Designing a minibinder against a Rhodococcus glyoxalase

The target is a glyoxalase from Rhodococcus. The site lies mainly on its strands, which present the nonpolar Val33, Leu34, Val47, Ala49 and Leu55, along with His9 and an acidic stretch from Asp35 to Asp37. At the edges are loops bearing Ser8, Pro32, Asp51 and Gly52.

Target sequence: MSHFPGLSHVAVTVSDVAASTEWYSRLFDASPVLDEDEESGNYHHTVFALDGGMLFGLHTHGDAQVSGAFDEKRTGVDHIAFGCTQDDLASWVSTLDRLGIAHSGIEHAHYGSGISFRDPDNIALEFFAAPA

The starting binder is a helical protein of 69 residues: SRMSARTVLILMKRLYAMATTERMRLQVADYFAEPIRRVDVSELSADEREQFEELREIFDEIRRRRRRQ

In silico complex, binder last:
Amino acid sequence: MSHFPGLSHVAVTVSDVAASTEWYSRLFDASPVLDEDEESGNYHHTVFALDGGMLFGLHTHGDAQVSGAFDEKRTGVDHIAFGCTQDDLASWVSTLDRLGIAHSGIEHAHYGSGISFRDPDNIALEFFAAPA
Amino acid sequence: SRMSARTVLILMKRLYAMATTERMRLQVADYFAEPIRRVDVSELSADEREQFEELREIFDEIRRRRRRQ
């Protein structure tokens, strides 16, 4: 038996899949691999491919969807972090600035450095670099 | 930065397995047309290169069938 497996994918529920697909396409600098409505029309999924084979999904749930923005203080997922190197952080600040995305700037702690920002539904996102 | 050949192979396998409709299979094949041409397969093992070529041929055929329609 090998070690416990790593994450295969993450999916987030979004309020406006077209707007979020555009927003994440600009952030990832990539088109989605899949962009598909279910036959019923009550469900949509958009799939992005990230480095290392990780997939990132956007979902809507039609009439079953519960409205409201993300709030990390509600029990559940607190945030999602994308891993990078310390040397990459300044470039990511420049990218976020170019895209017009508000962010925390680079924040340093003993366990690493990060840049916090929000998607269109206020989902908490981060670029994170472990100590050099 | 570009995905490595190994990352491209991993994604081709996963997304082809996920693609249960002809429309989805075409989306996957279209997505990988450029990455397939750009990667350096010399970093792959012999078995990995064989899998890569098999999937490339599958994706090329899917796209050829679409163009004939």

Its first helix lays Thr7, Leu11, Arg14 and Leu15 against the target, and its second contributes Arg23, Met24, Gln27, Val28 and Tyr31. Each step mutates the incumbent, the best design so far, and is judged against it. All structures and effects described here come from comparing computer predictions, and none has been measured.

1. With p.Met3Trp, predicted affinity rises. Met3, in the loop before the binder's first helix, has no lasting contact with the target, whereas tryptophan rests against the target's Ala49, Leu50 and Asp51. The broad, rigid indole ring probably covers surface that the flexible methionine leaves open. A hydrogen bond from binder Gln27 to target Glu36 disappears, but the balance is favorable and the variant becomes the incumbent.

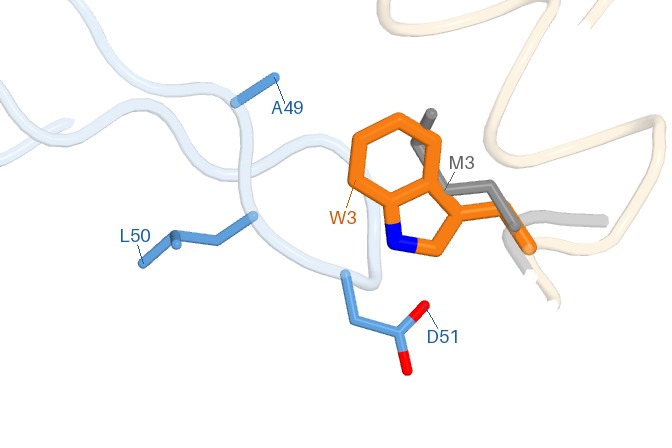
The p.Met3Trp mutation beside target Ala49, Leu50 and Asp51, with the old side chain in gray, the new one in orange and target residues in blue. In every panel, a dashed line is a polar contact in that particular model; some don't hold up in repeat predictions, and the text doesn't count them.

2. The mutation p.Pro35Lys scores about level with the incumbent. Position 35 is in the binder's second helix, and neither proline nor lysine there keeps in touch with the target. A positive charge might seem useful against an acidic protein, but this one has no partner nearby. Pro35 stays.

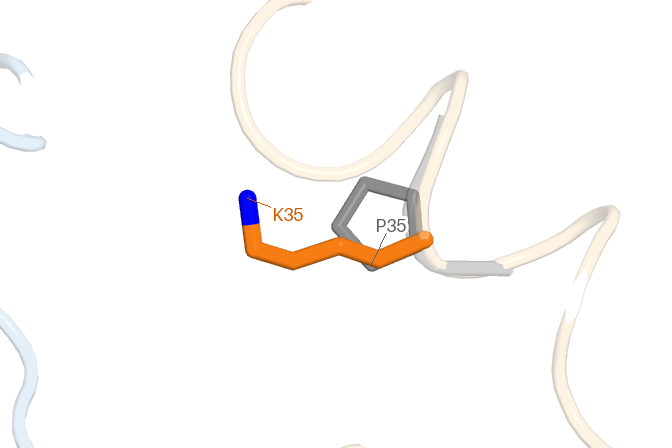
The p.Pro35Lys mutation, with no target residue near enough to be drawn.

3. The pair p.Trp3Met + p.Arg23Glu is predicted to bind worse. Restoring methionine gives up the packing on target Ala49, Leu50 and Asp51. In the second helix, Arg23 lies against target Glu36 and forms a salt bridge with it, while glutamate, which has the same charge as that partner, makes no persistent contact. Step 1 suggests that losing tryptophan is costly in itself, so the share due to the charge reversal is unknown. Neither mutation is kept.

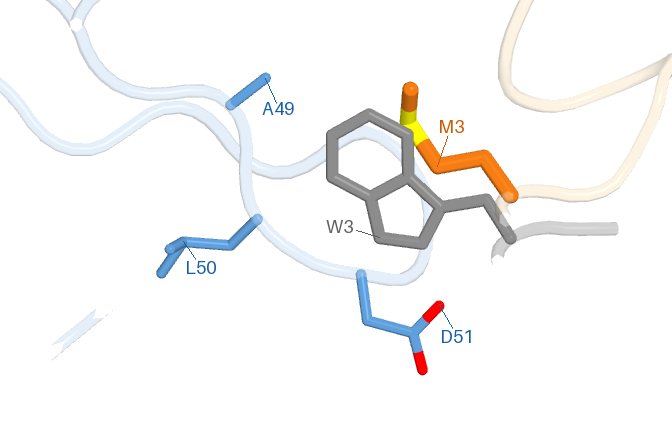
The p.Trp3Met mutation, shown with target Ala49, Leu50 and Asp51.

4. Predicted affinity is essentially unchanged by p.Val28Leu. Both side chains pack from the second helix onto target Leu34, and the longer one finds no additional partner. Elsewhere, binder Arg14 loses its contact with target Leu55. The position appears to accept either aliphatic residue, and the incumbent retains valine.

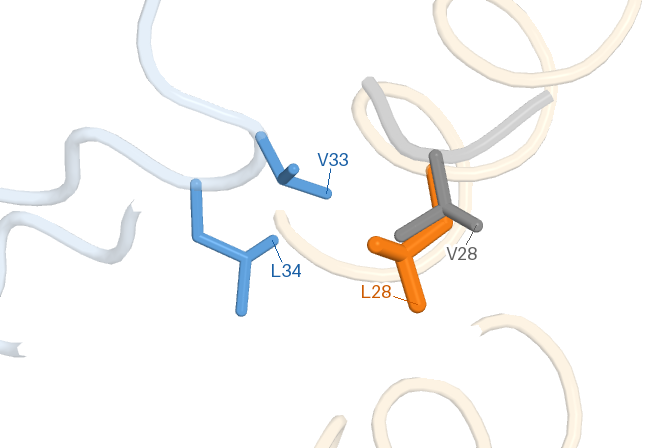
The p.Val28Leu mutation next to target Val33 and Leu34.

5. The variant p.Leu11Arg scores far below the incumbent. Leu11, in the first helix, sits against target Ala49 and Gly53, whose small size lets the helix approach closely. With arginine, the binder can no longer be placed reliably on the target, so there are no new contacts to interpret. A long, charged side chain is probably hard to accommodate in so close a fit. Leucine remains.

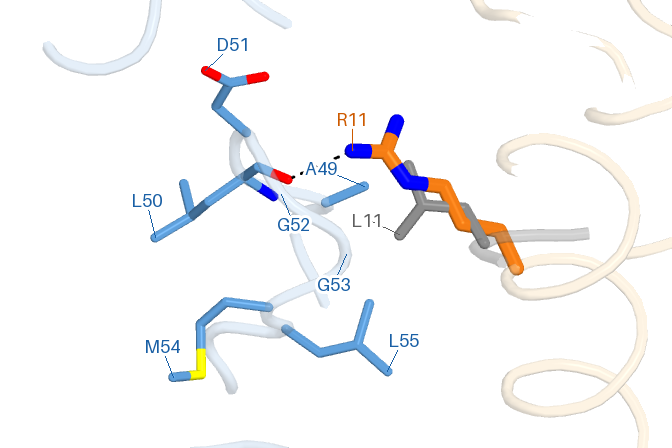
The p.Leu11Arg mutation and the target segment from Ala49 to Leu55.

6. With p.Tyr31Arg, the design is expected to be a weaker binder. Tyr31, in the second helix, covers target Pro32 and Val33, but arginine keeps only the contact with Val33. Aromatic rings pack well against proline, and the loss of that pairing may explain the decline. New contacts from binder Met18 to target Leu34 and from binder Phe32 to target Val33 do not compensate, and the mutation is dropped.

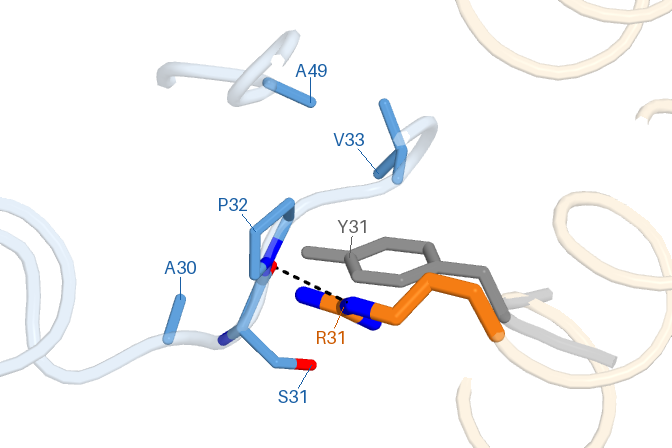
The p.Tyr31Arg mutation near target Ser31, Pro32 and Val33.

7. Predicted affinity falls with p.Val28Leu + p.Tyr31Val. In the incumbent, these second-helix positions together cover target Pro32, Val33 and Leu34; for the variant, the bound arrangement is uncertain. Because p.Val28Leu alone is neutral in step 4, suspicion rests on replacing the tyrosine ring with a short, branched side chain, although an effect of the combination cannot be excluded. The incumbent stands.

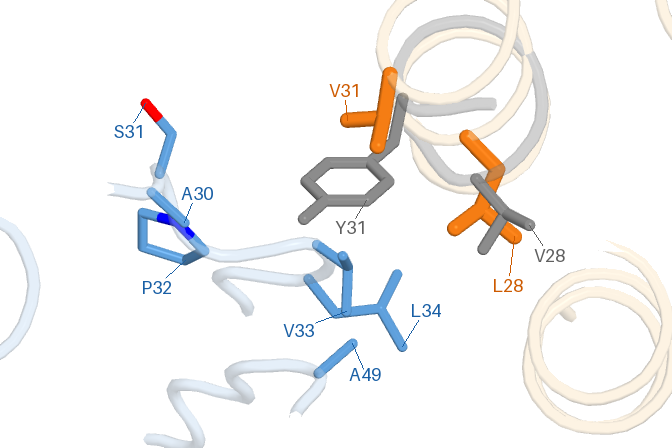
The p.Val28Leu + p.Tyr31Val mutations, with target Pro32, Val33 and Leu34 among the residues drawn.

8. The design carrying p.Met24His is predicted to bind more weakly. Met24, early in the second helix, packs on target Leu34 and Glu36. Histidine preserves this packing and adds a hydrogen bond to Glu36, while binder Met18 gains contact with target Leu55. However, binder Gln27 loses its hydrogen bond to the backbone of target Asp35. The rigid ring may hinder the helix from settling against this strand, so that the new bond brings no net benefit. Histidine is not adopted.

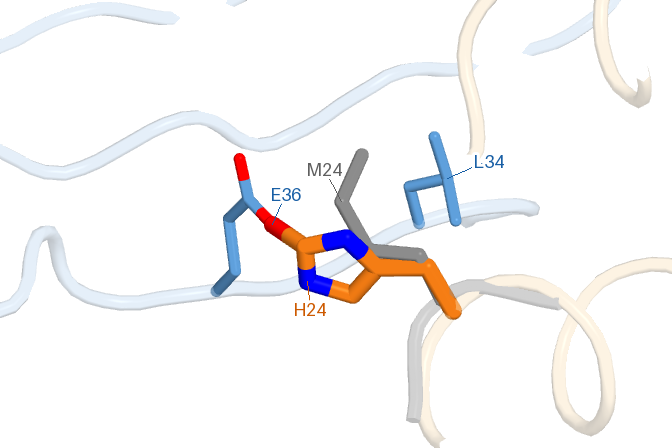
The p.Met24His mutation beside target Leu34 and Glu36.

9. The mutation p.Leu11His leaves predicted binding about the same. Histidine maintains the packing on target Ala49 and Gly53 and adds a hydrogen bond to the backbone of target Leu50; binder Phe32 also meets target Val33. The bond may simply repay the cost of removing a polar ring from water. Taken with step 5, this suggests that position 11 tolerates some polarity if the side chain is compact and mostly uncharged. The incumbent keeps Leu11.

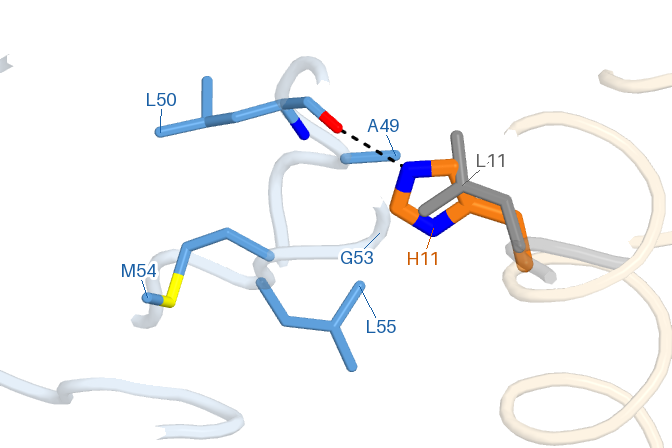
The p.Leu11His mutation with target Ala49, Leu50, Gly53, Met54 and Leu55.

10. Together, p.Thr20Arg + p.Asp47Glu score above the incumbent. Thr20, in the loop between the first two helices, has no regular target contact, and arginine only grazes target Glu38. Position 47, in the third helix, stays off the interface with either acid, and binder Arg14 loses its packing on target Leu55. These contacts do little to explain the gain. A positive charge near the target's acidic stretch could help, but neither mutation is tested alone. Both are carried forward.

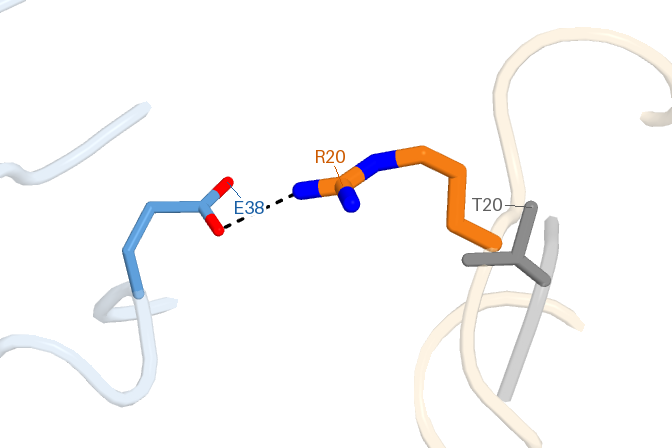
The p.Thr20Arg mutation and target Glu38.

11. Predicted affinity rises sharply with p.Leu15Ala. Leucine in this first-helix position contacts target Val33 and Leu55, while alanine reaches only Val33. Its neighbors gain, however: binder Arg14 now packs on target Gly53 and Leu55, and binder Met18 on target His9. The likely explanation is that leucine props the helix away from the strands, and that alanine, itself a good helix former, lets it settle. This variant is the new incumbent.

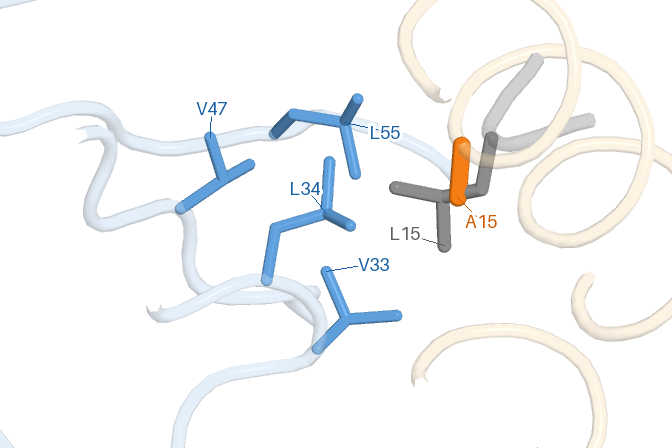
The p.Leu15Ala mutation facing target Val33, Leu34, Val47 and Leu55.

12. The variant p.Met24Gly is predicted to bind more tightly. Methionine's packing on target Leu34 and Glu36 dwindles to a faint touch with glycine, and the binder's preceding loop makes contact instead. Its Ala19 packs on Leu34, and its Arg20 lies against Glu36 and hydrogen-bonds to it through the binder backbone. Binder Arg23 loses its packing and salt bridge with Glu36, and binder Arg14 its contact with target Gly53. Removing the side chain seems to make room for the loop, which histidine in step 8 would not do. Gly24 joins the incumbent.

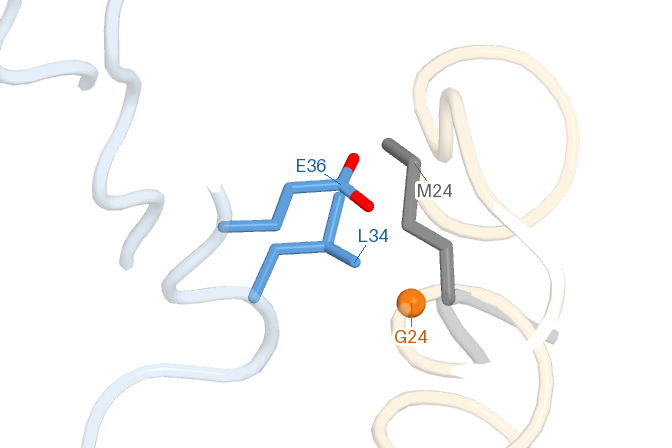
The p.Met24Gly mutation, shown with target Leu34 and Glu36.

13. With p.Ala19Gln + p.Arg23Asp, the design is expected to be a much weaker binder. In the incumbent, Ala19 in the loop nestles against target Leu34, and Arg23 in the second helix hydrogen-bonds to the backbone of target Asp35. The variant has no dependable modelled position on the target. Glutamine may crowd the loop, while aspartate cannot donate arginine's hydrogen bond and brings negative charge toward an acidic strand. Either or both could be responsible, and both are discarded.

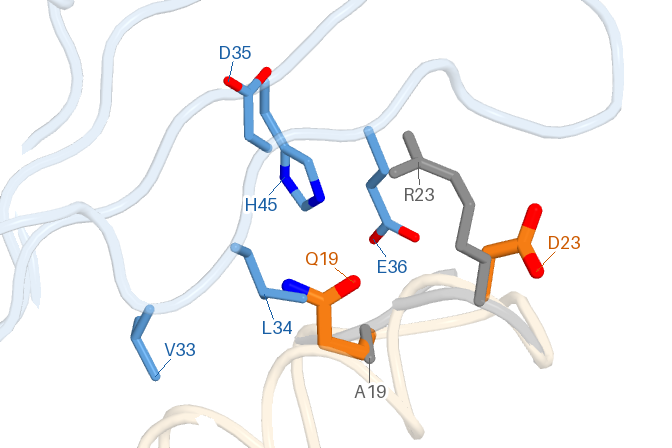
The p.Ala19Gln + p.Arg23Asp variant laid onto the earlier design's pose, with target Val33, Leu34, Asp35, Glu36 and His45.

14. The mutation p.Met18Phe scores below the incumbent. Met18, at the end of the first helix, packs on target His9, Val47 and Leu55, and phenylalanine touches the same residues. The contacts therefore do not account for the difference, though a flexible methionine may follow this surface better than a rigid ring can. Met18 is retained.

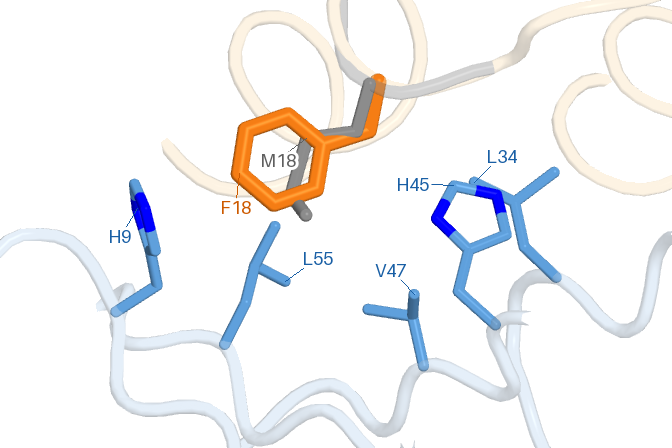
The p.Met18Phe mutation among target His9, Leu34, His45, Val47 and Leu55.

15. Predicted affinity falls on the reversion p.Ala15Leu. Where alanine touches only target Val33, leucine also reaches Leu34, Val47 and Leu55. Yet the binder loses contacts on both flanks: its Trp3 with target Asp51, its Tyr31 with target Pro32, and its Phe32 with target Val33. As in step 11, bulk here appears to improve local packing at the expense of the overall fit. Alanine stays.

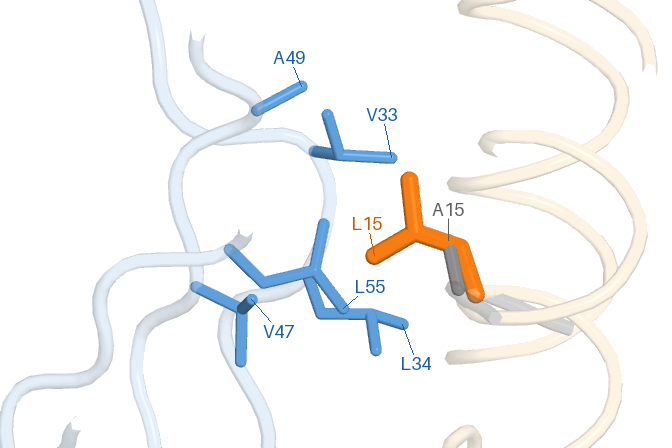
The p.Ala15Leu mutation opposite target Val33, Leu34, Val47, Ala49 and Leu55.

16. The variant p.Phe32Trp is predicted to bind worse. Phe32, in the second helix, packs on target Val33, whereas tryptophan leaves that residue and merely brushes target Ala49. Binder Ala15 loses its hold on Val33 as well. The larger ring probably cannot occupy the same space and disturbs its neighbor, so the incumbent keeps phenylalanine.

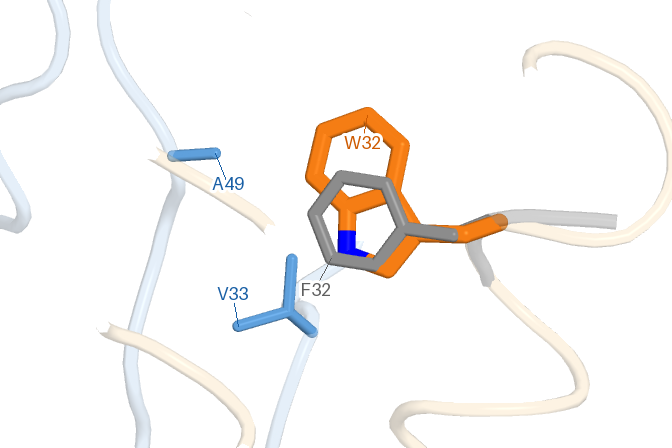
The p.Phe32Trp mutation with target Val33 and Ala49.

The best design is the incumbent established in step 12, which carries p.Met3Trp + p.Leu15Ala + p.Thr20Arg + p.Met24Gly + p.Asp47Glu. It scores far above the starting binder, and its interface is predicted with confidence.

Final sequence: SRWSARTVLILMKRAYAMARTERGRLQVADYFAEPIRRVDVSELSAEEREQFEELREIFDEIRRRRRRQ

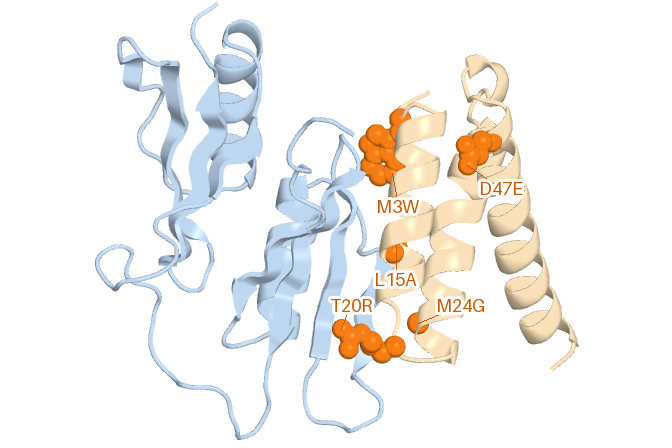
The whole final complex, with the target in pale blue, the binder in pale orange and the side chains that differ from the start as orange spheres.

Against this target, the predictions favor a close, largely nonpolar fit along the binder's first helix. They favor a broad ring at position 3, against target Ala49 and Asp51; a compact residue such as leucine or histidine at 11, over Ala49 and Gly53; alanine at 15, over Val33; and flexible methionine at 18, against His9, Val47 and Leu55. Binder Thr7, Ile10 and Arg14 complete this face, the arginine bonding to the backbone of target Gly53. From the second helix, valine or leucine at 28, tyrosine at 31 and phenylalanine at 32 cover the target from Pro32 to Leu34.

At the acidic edge, the preferred arrangement has glycine at binder position 24 and Ala19 against target Leu34. The binder's Arg20 and Thr21 hydrogen-bond to target Glu36, and its Arg23 and Gln27 to the backbone of target Asp35. The predictions disfavor bulk at binder positions 15 and 24, arginine at 11, phenylalanine at 18, tryptophan at 32 and loss of the ring at 31. An acid at 23 is also suspect, though it appears only in paired mutations. Above all, they favor side chains that leave their neighbors room to reach the target, even when a larger residue would make more contacts of its own.